Substitutions in a Minibinder Against a PilZ Domain Protein

The starting design is a 68-residue minibinder modelled with two helices lying against its target, a PilZ domain-containing protein from Idiomarina. Every structure and outcome here is a computational prediction, untested in the laboratory.

Target sequence: MLTLKLSPNSPTELAAHVVPEFQSFTLLVNSETADITVDDRARLEFQCPDIEGQPLYLEVTVVFCFEVWELKNWLAVTVLPSQQAMIHRLRYLCRHHTSEYGKLFHQLVNDFCHSNQR

Starting binder sequence: NKPHEEFIEALMENAKYLIKKVKSGNFTKRELRQMKILEKFFKELAELEGKEEYKEIAKELEEVLKKQ

Modelled complex:
């Protein structure tokens, strides 16, 4: 099973990676490998200074991949809905850290999705 | 080491690549659509951060697109 990593330095940086308005919690992440496709299952290793100790491991599904060379390792992953306690914890970390970057990244991902459909 | 900054850097490199391709005449309609998406993104990012380099790349994307 593929392991992905996200290590934001603060709740504000975590909020920048949130792609809002999905059914579950969706994050923009970088992969060390390029042979990933939509619907692939992966394990997300999450670490943030506000959570001391060992990394948290989340089960995720890939919902979007960029298909251009410069962006080939960037993807959007959704935390599986069965992990509600963890999703609530991540949303709580971000609760007052609205990010304009997240809004921009969500719009970019959506625009790329529509462009590929044409 | 901020992951969102790494993503923005990758987008900047993609924009520079597309500009180079369009100026050389070796490009597709899909690549033109990607340039339009990136122009919009960098215009908004420039407003958010106030960095001249984002404003400059958005302006160059706009100028190249107008010639097509």
């Amino acid at each position: 099973m593929l392991t992905l990593k996200l290590s934001p330095n603060s709740p504000t940086e975590l909020a920048a990676h949130v792609v809002p308005e999905f059914q579950s919690f969706t994050l923009l992440v970088n992969s060390e490998t390029a042979d990933i496709t939509v619907d692939d299952r992966a394990r997300l290793e999450f670490q943030c200074p506000d959570i001391e100790g060992q990394p948290l491991y989340l089960e995720v599904t890939v919902v979007f991949c960029f298909e251009v060379w410069e962006l080939k390792n960037w993807l959007a992953v959704t935390v599986l809905p069965s992990q509600q306690a963890m999703i609530h914890r991540l949303r709580y970390l971000c609760r007052h850290h609205t990010s304009e970057y997240g809004k921009l990244f969500h719009q970019l991902v959506n625009d790329f999705c529509h462009s590929n459909q044409r | 080491n901020k992951p969102h900054e790494e993503f923005i850097e990758a987008l900047m490199e993609n924009a520079k690549y597309l500009i180079k391709k369009v100026k050389s005449g070796n490009f597709t309609k899909r690549e033109l659509r990607q340039m339009k998406i990136l122009e919009k993104f960098f215009k908004e990012l420039a407003e958010l951060e106030g960095k001249e380099e984002y404003k400059e790349i958005a302006k160059e994307l706009e100028e190249v697109l107008k010639k097509q």

On the binder's first helix, F7 sits among the target's L28, F66, L71, W74, F105 and L108, with binder I8 and L11 alongside. The second helix follows a target helix, laying I37, F41 and L45 against target F112, L108, F105, L104 and Y101. At the margins, binder R30 and K40 form salt bridges with target E67 and D111. Each substitution is made in the binder, and each variant is compared with the current lead, the best design so far.

1. N14→K scores about level with the starting design. The asparagine, on the first helix, only grazes target V68, E70 and L71, whereas the longer lysine donates a hydrogen bond to the backbone of target E67. Such a bond may add little because it replaces bonds to water. The lead is unchanged.

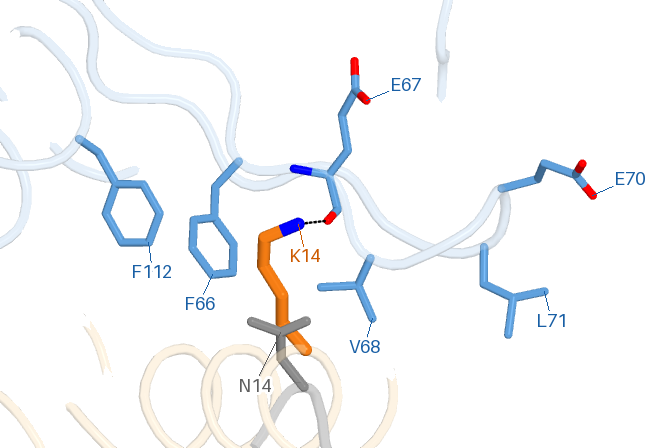
Binder N14→K near target F66, E67, V68 and E70, with the old side chain in gray, the new one in orange and target residues in blue. The close-ups each come from a single predicted structure, whose polar contacts are dashed; the text follows the consensus of the predictions, so the two can differ.

2. R30→M with L45→D scores far below the current lead. The variant cannot be placed reliably on the target, so only the old contacts offer clues. On the second helix, R30 bonds to target E67 and N116, which methionine cannot reproduce, and L45 rests on target Y101 and L104, an unfavorable setting for a charged aspartate. Either substitution could be responsible.

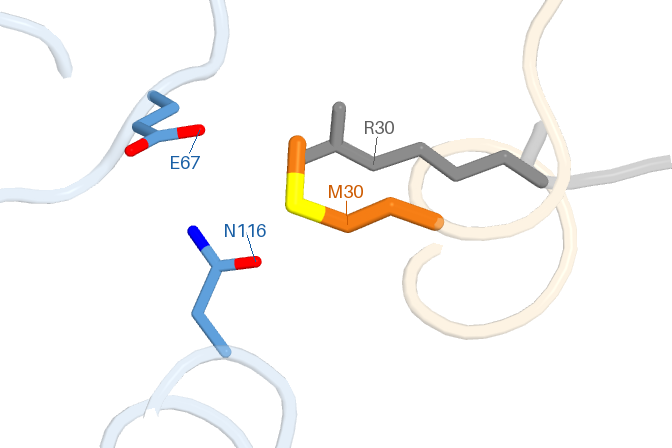
Binder R30→M with target E67 and N116.

3. R33→Q leaves the score essentially unchanged and is not adopted. The arginine, on the second helix, hydrogen-bonds to target S115, while glutamine only brushes that residue. This bond appears dispensable.

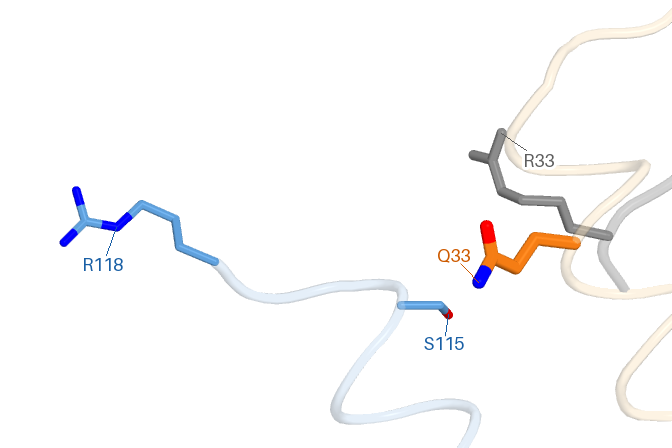
Binder R33→Q with target S115 and R118.

4. The pair R33→N and I37→E is greatly inferior by the score. Asparagine loses the bond to target S115, although variant 3 tolerates the same loss. Glutamate keeps the isoleucine's contacts with target D111 and F112 but brings a negative charge close to that of D111. Repulsion is the likelier cause, though the pairing prevents a firm assignment.

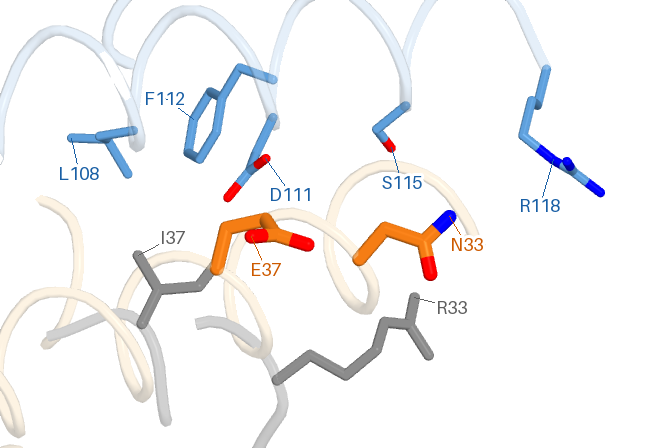
Binder R33→N and I37→E with target D111, F112 and S115.

5. L38→F with K40→R, both on the second helix, scores on a par with the current lead. Leucine has only marginal contact with target L108, and the larger phenylalanine reaches target F112. Arginine preserves the lysine's salt bridge to target D111, while binder R33 loses its bond to target S115. The added bulk brings no net benefit, and neither substitution is kept.

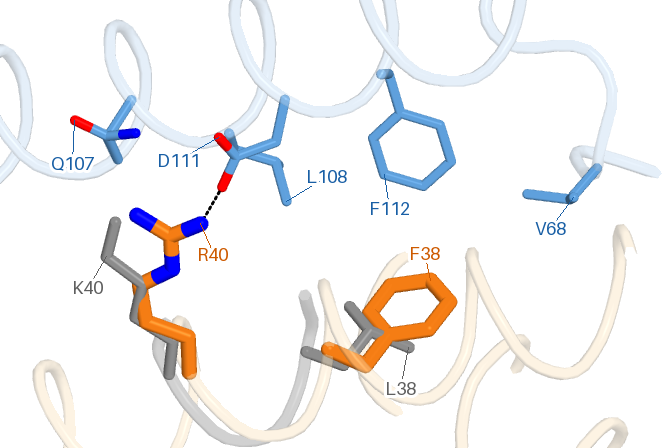
Binder L38→F and K40→R with target L108, D111 and F112.

6. Combining R33→Y and F41→Y puts the score far below that of the current lead. Y33 leans on target S115 without the arginine's hydrogen bond. Y41 meets the same target residues as the phenylalanine, L104, F105 and L108, but carries a hydroxyl into their nonpolar patch, which may be costly. Binder I8 also loses touch with target Y101 and F105, while binder N14 gains a bond to the backbone of target E70. The share of each tyrosine is unresolved.

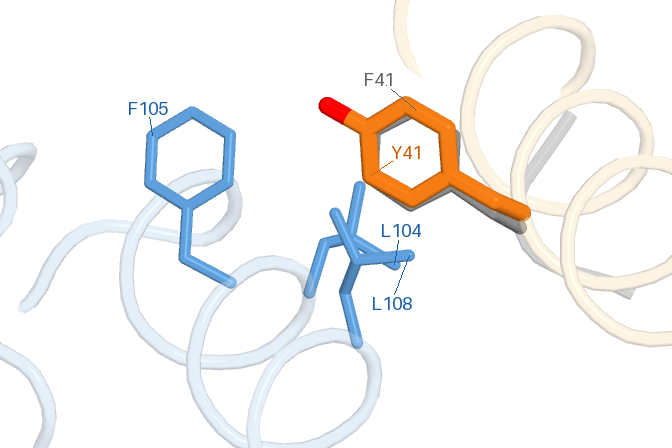
Binder F41→Y with target L104, F105 and L108.

7. E13→N, on the binder's first helix, makes no real difference to the score. Removing the negative charge accompanies closer contact with target E70, and binder Y17 now touches target W69. These peripheral additions seem to count for little, and the lead stands.

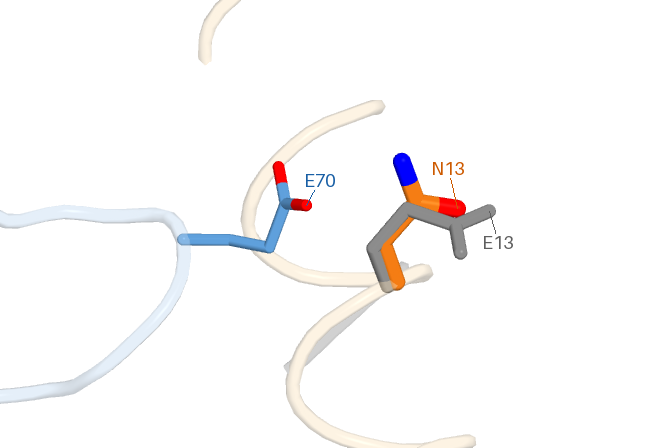
Binder E13→N with target E70.

8. With R30→L, R33→D, F41→L and L48→N together, the variant scores far below the current lead. No dependable binding arrangement emerges. The substitutions remove the arginines that bond to target E67, N116 and S115, shrink the side chain against target L104, F105 and L108, and put a polar group where leucine meets target E100 and Y101. With so much of the second helix altered, no single cause can be identified.

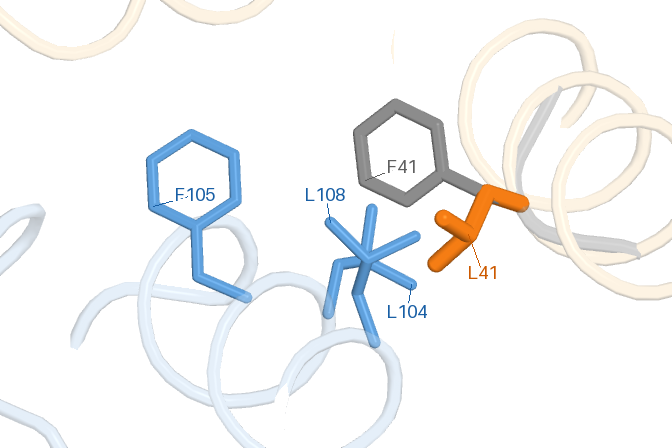
Binder F41→L with target L104, F105 and L108, the variant being laid onto the earlier design's pose.

9. The set K2→R, F7→T, L45→A and L48→M is also much inferior by the score. Its position on the target is uncertain. K2 scarcely reaches target E13, and methionine keeps position 48 nonpolar, so those substitutions look mild. Threonine, however, is too small to fill the hydrophobic pocket occupied by F7, and alanine gives up most of the L45 side chain beside target Y101 and L104. Lost packing is a plausible explanation, although none of these substitutions is tested alone.

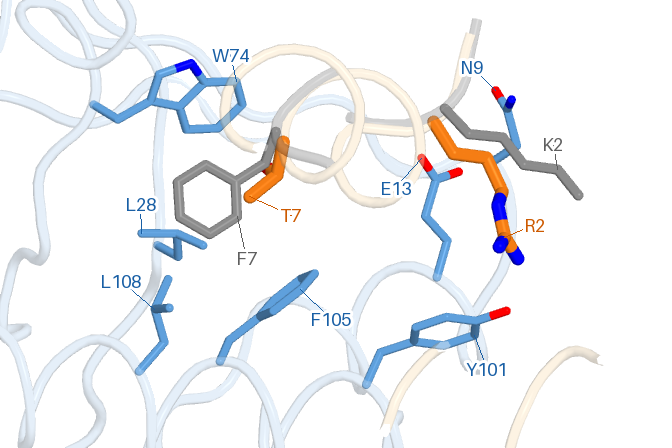
Binder F7→T and K2→R with target E13, L28, W74, F105 and L108, the variant being laid onto the earlier design's pose.

10. A10→V scores below the current lead. Alanine, on the first helix, lies just within reach of target E70, L71 and W74; valine presses on E70 and L71, and binder R33 loses its bond to target S115. More contact is not necessarily helpful. The branched side chain may crowd the interface, and valine is also less suited to a helix than alanine.

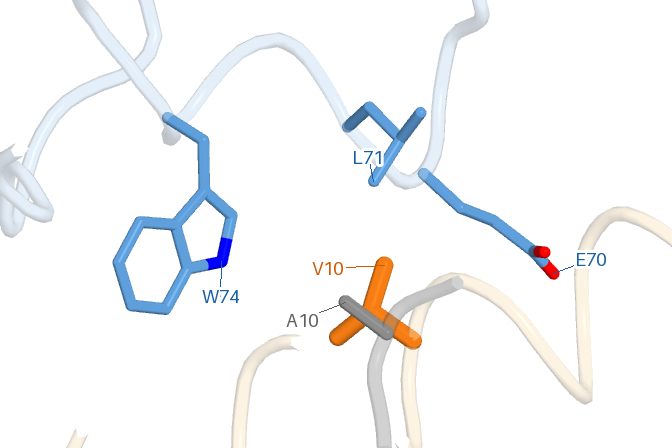
Binder A10→V with target E70, L71 and W74.

11. For H4→Y, the score is roughly that of the current lead. Both rings, near the start of the first helix, contact target Y101 and F105. Tyrosine trades target A16 for target E13, and binder I8 slips away from target Y101. The exchanges seem to balance, and the starting design remains the lead.

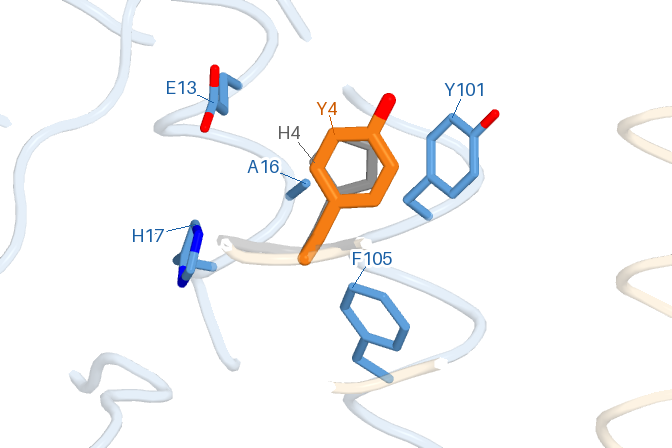
Binder H4→Y with target E13, A16, Y101 and F105.

12. F41→M is inferior by the score. Methionine retains target F105 and L108 but misses L104, and the salt bridge between binder K40 and target D111 disappears. Contacts gained elsewhere, including binder L11 with target F66, do not compensate. This single substitution suggests that the patch favors a broad, rigid, nonpolar ring, in keeping with the tyrosine and leucine variants.

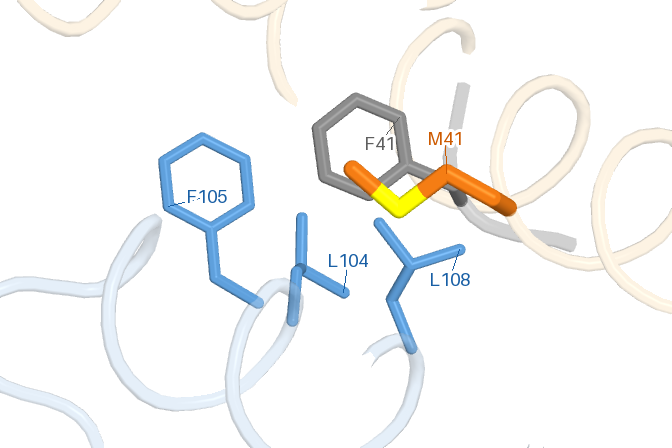
Binder F41→M with target L104, F105 and L108.

13. P3→S scores above the current lead and replaces it. Proline, at the start of the first helix, rests against target E13 and H17, whereas serine only skims these and target W74. Binder N1, however, now contacts target L6 and S7 and hydrogen-bonds to the S7 backbone. Removing the rigid proline may let the binder's N-terminus settle more favorably.

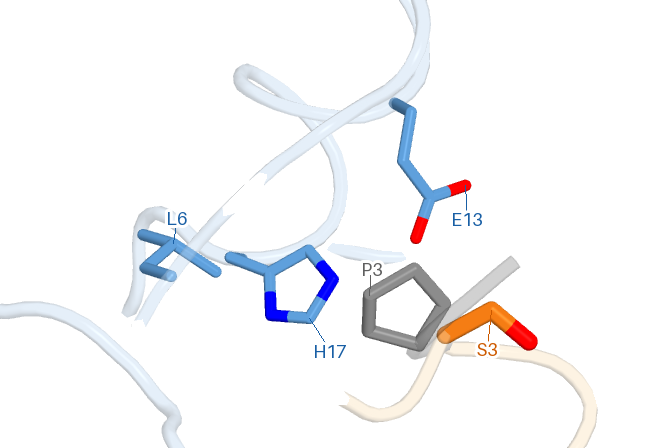
Binder P3→S with target L6, E13 and H17.

14. N14→Q, made with S3 in place, neither raises nor lowers the score appreciably. Asparagine here touches target E70; glutamine adds target V68 and a bond to the E70 backbone. Meanwhile, binder N1 parts from target L6, and binder Y17 from E70. As in variant 1, a new backbone bond at this position earns no promotion.

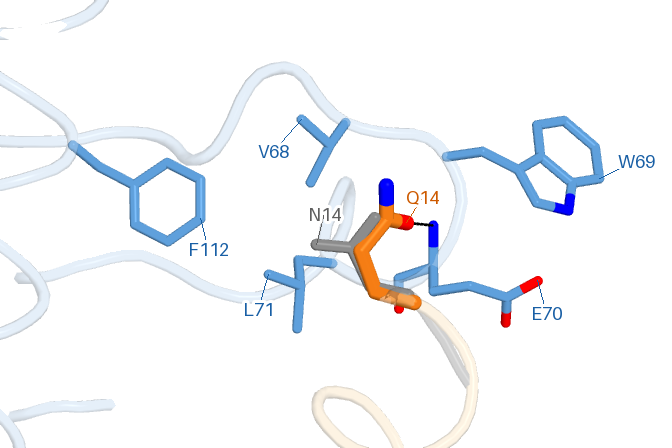
Binder N14→Q with target V68 and E70.

15. S3→V with H4→E is superior by the score and becomes the current lead. Valine fits against target E13, A16 and H17, plausibly supplying the packing that serine lacks without proline's backbone constraint. Glutamate gives up the hydrogen bonds that histidine makes to target E13 in the previous lead, keeps contact with target A16, Y101 and F105, and bonds to target S99. Binder N1 moves from target L6 and S7 to A16, while binder L11 reaches target F66. The credit belongs to the pair.

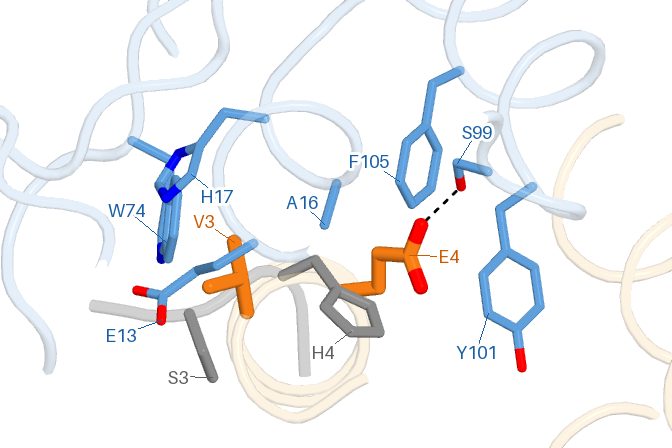
Binder S3→V and H4→E with target E13, A16, H17, S99, Y101 and F105.

16. Together, N1→S, N14→K, R33→Q and E49→S score above the current lead, and all are carried forward. S1, in the terminal loop, loosens the asparagine's contact with target A16. K14 keeps contact with target F66 and adds a bond to the E67 backbone. Q33 exchanges the bond to target S115 for contact with target Q117. S49, on the second helix, surrenders a bond to target Y101 but removes a negative charge near target E100. That relief may help, although binder E4 now lies near the same charge while bonding to the E100 backbone. K14 and Q33 were each neutral in the starting design, and the source of this gain is not isolated.

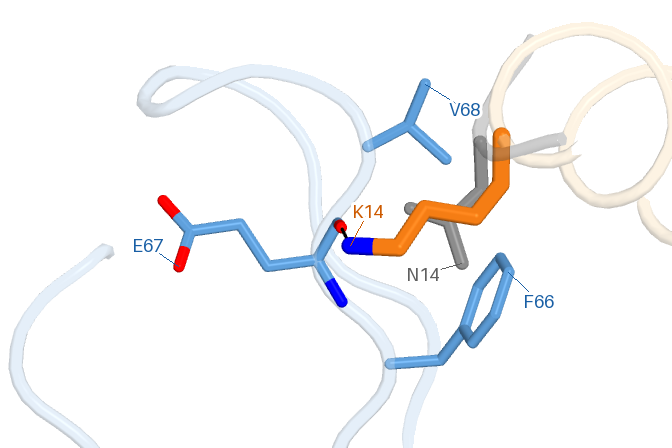
Binder N14→K with target F66, E67 and V68.

17. I37→D scores below the current lead. Aspartate still touches target D111 and F112 and adds a hydrogen bond to target S115, but it places like charges side by side at D111. Binder F7 also loses target L108, and binder R30 shifts from target Q117 to N116. Read with variant 4, this suggests that an acidic side chain is a poor replacement for the nonpolar isoleucine.

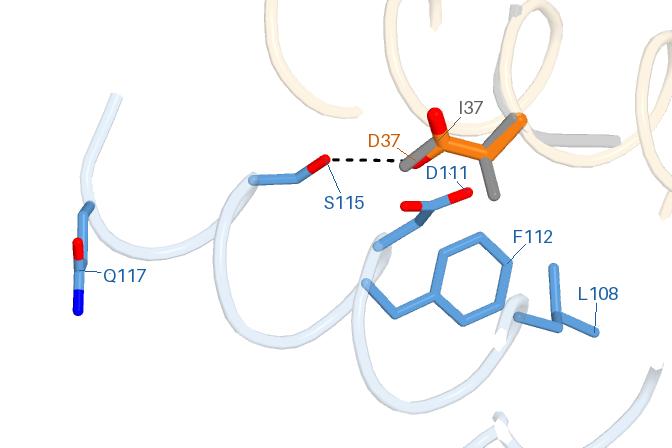
Binder I37→D with target D111, F112 and S115.

The best design overall is variant 16, which scores far above the start and has a confidently predicted interface. It differs from the starting design by N1→S, P3→V, H4→E, N14→K, R33→Q and E49→S.

Final binder sequence: SKVEEEFIEALMEKAKYLIKKVKSGNFTKRELQQMKILEKFFKELAELSGKEEYKEIAKELEEVLKKQ

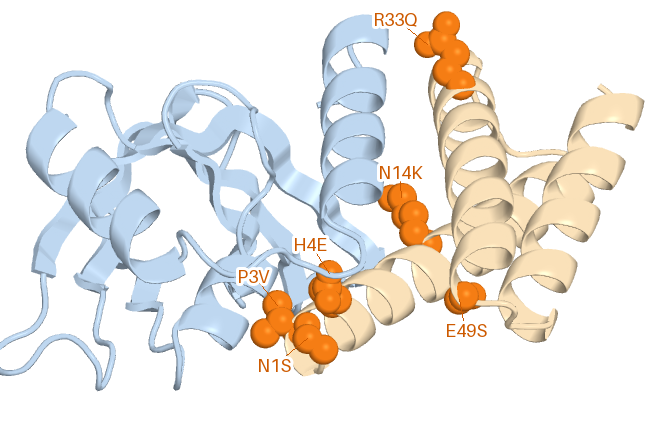
The whole final complex, with the target in pale blue, the binder in pale orange and side chains that differ from the start as orange spheres.

The predictions favor a binder that covers the target's hydrophobic face with well-fitted nonpolar side chains. Binder F7 sits against target L28, W74, F105 and L108, flanked by binder I8 and L11, while binder F41 spans target L104, F105 and L108. Binder I37 covers target F112, and binder L45 and L48 cover target Y101 and L104. The evidence is most direct for phenylalanine at 41 and against an acid at 37; positions 7, 45 and 48 were changed only in combinations. A positive side chain at 40 complements target D111, and R30 bonds to the backbone of target Q117 and R118.

At the binder's edges, the predictions favor replacing proline at 3, with valine there and glutamate at 4 the best pairing tried, and they accept a small, neutral serine at 49 near target E100. Binder positions 13, 14 and 33 tolerate the polar replacements tried singly, and an added hydrogen bond is no guarantee of improvement. The features to avoid are negative charge beside target D111, valine in place of the small alanine at binder position 10, and smaller or more polar side chains in the hydrophobic center.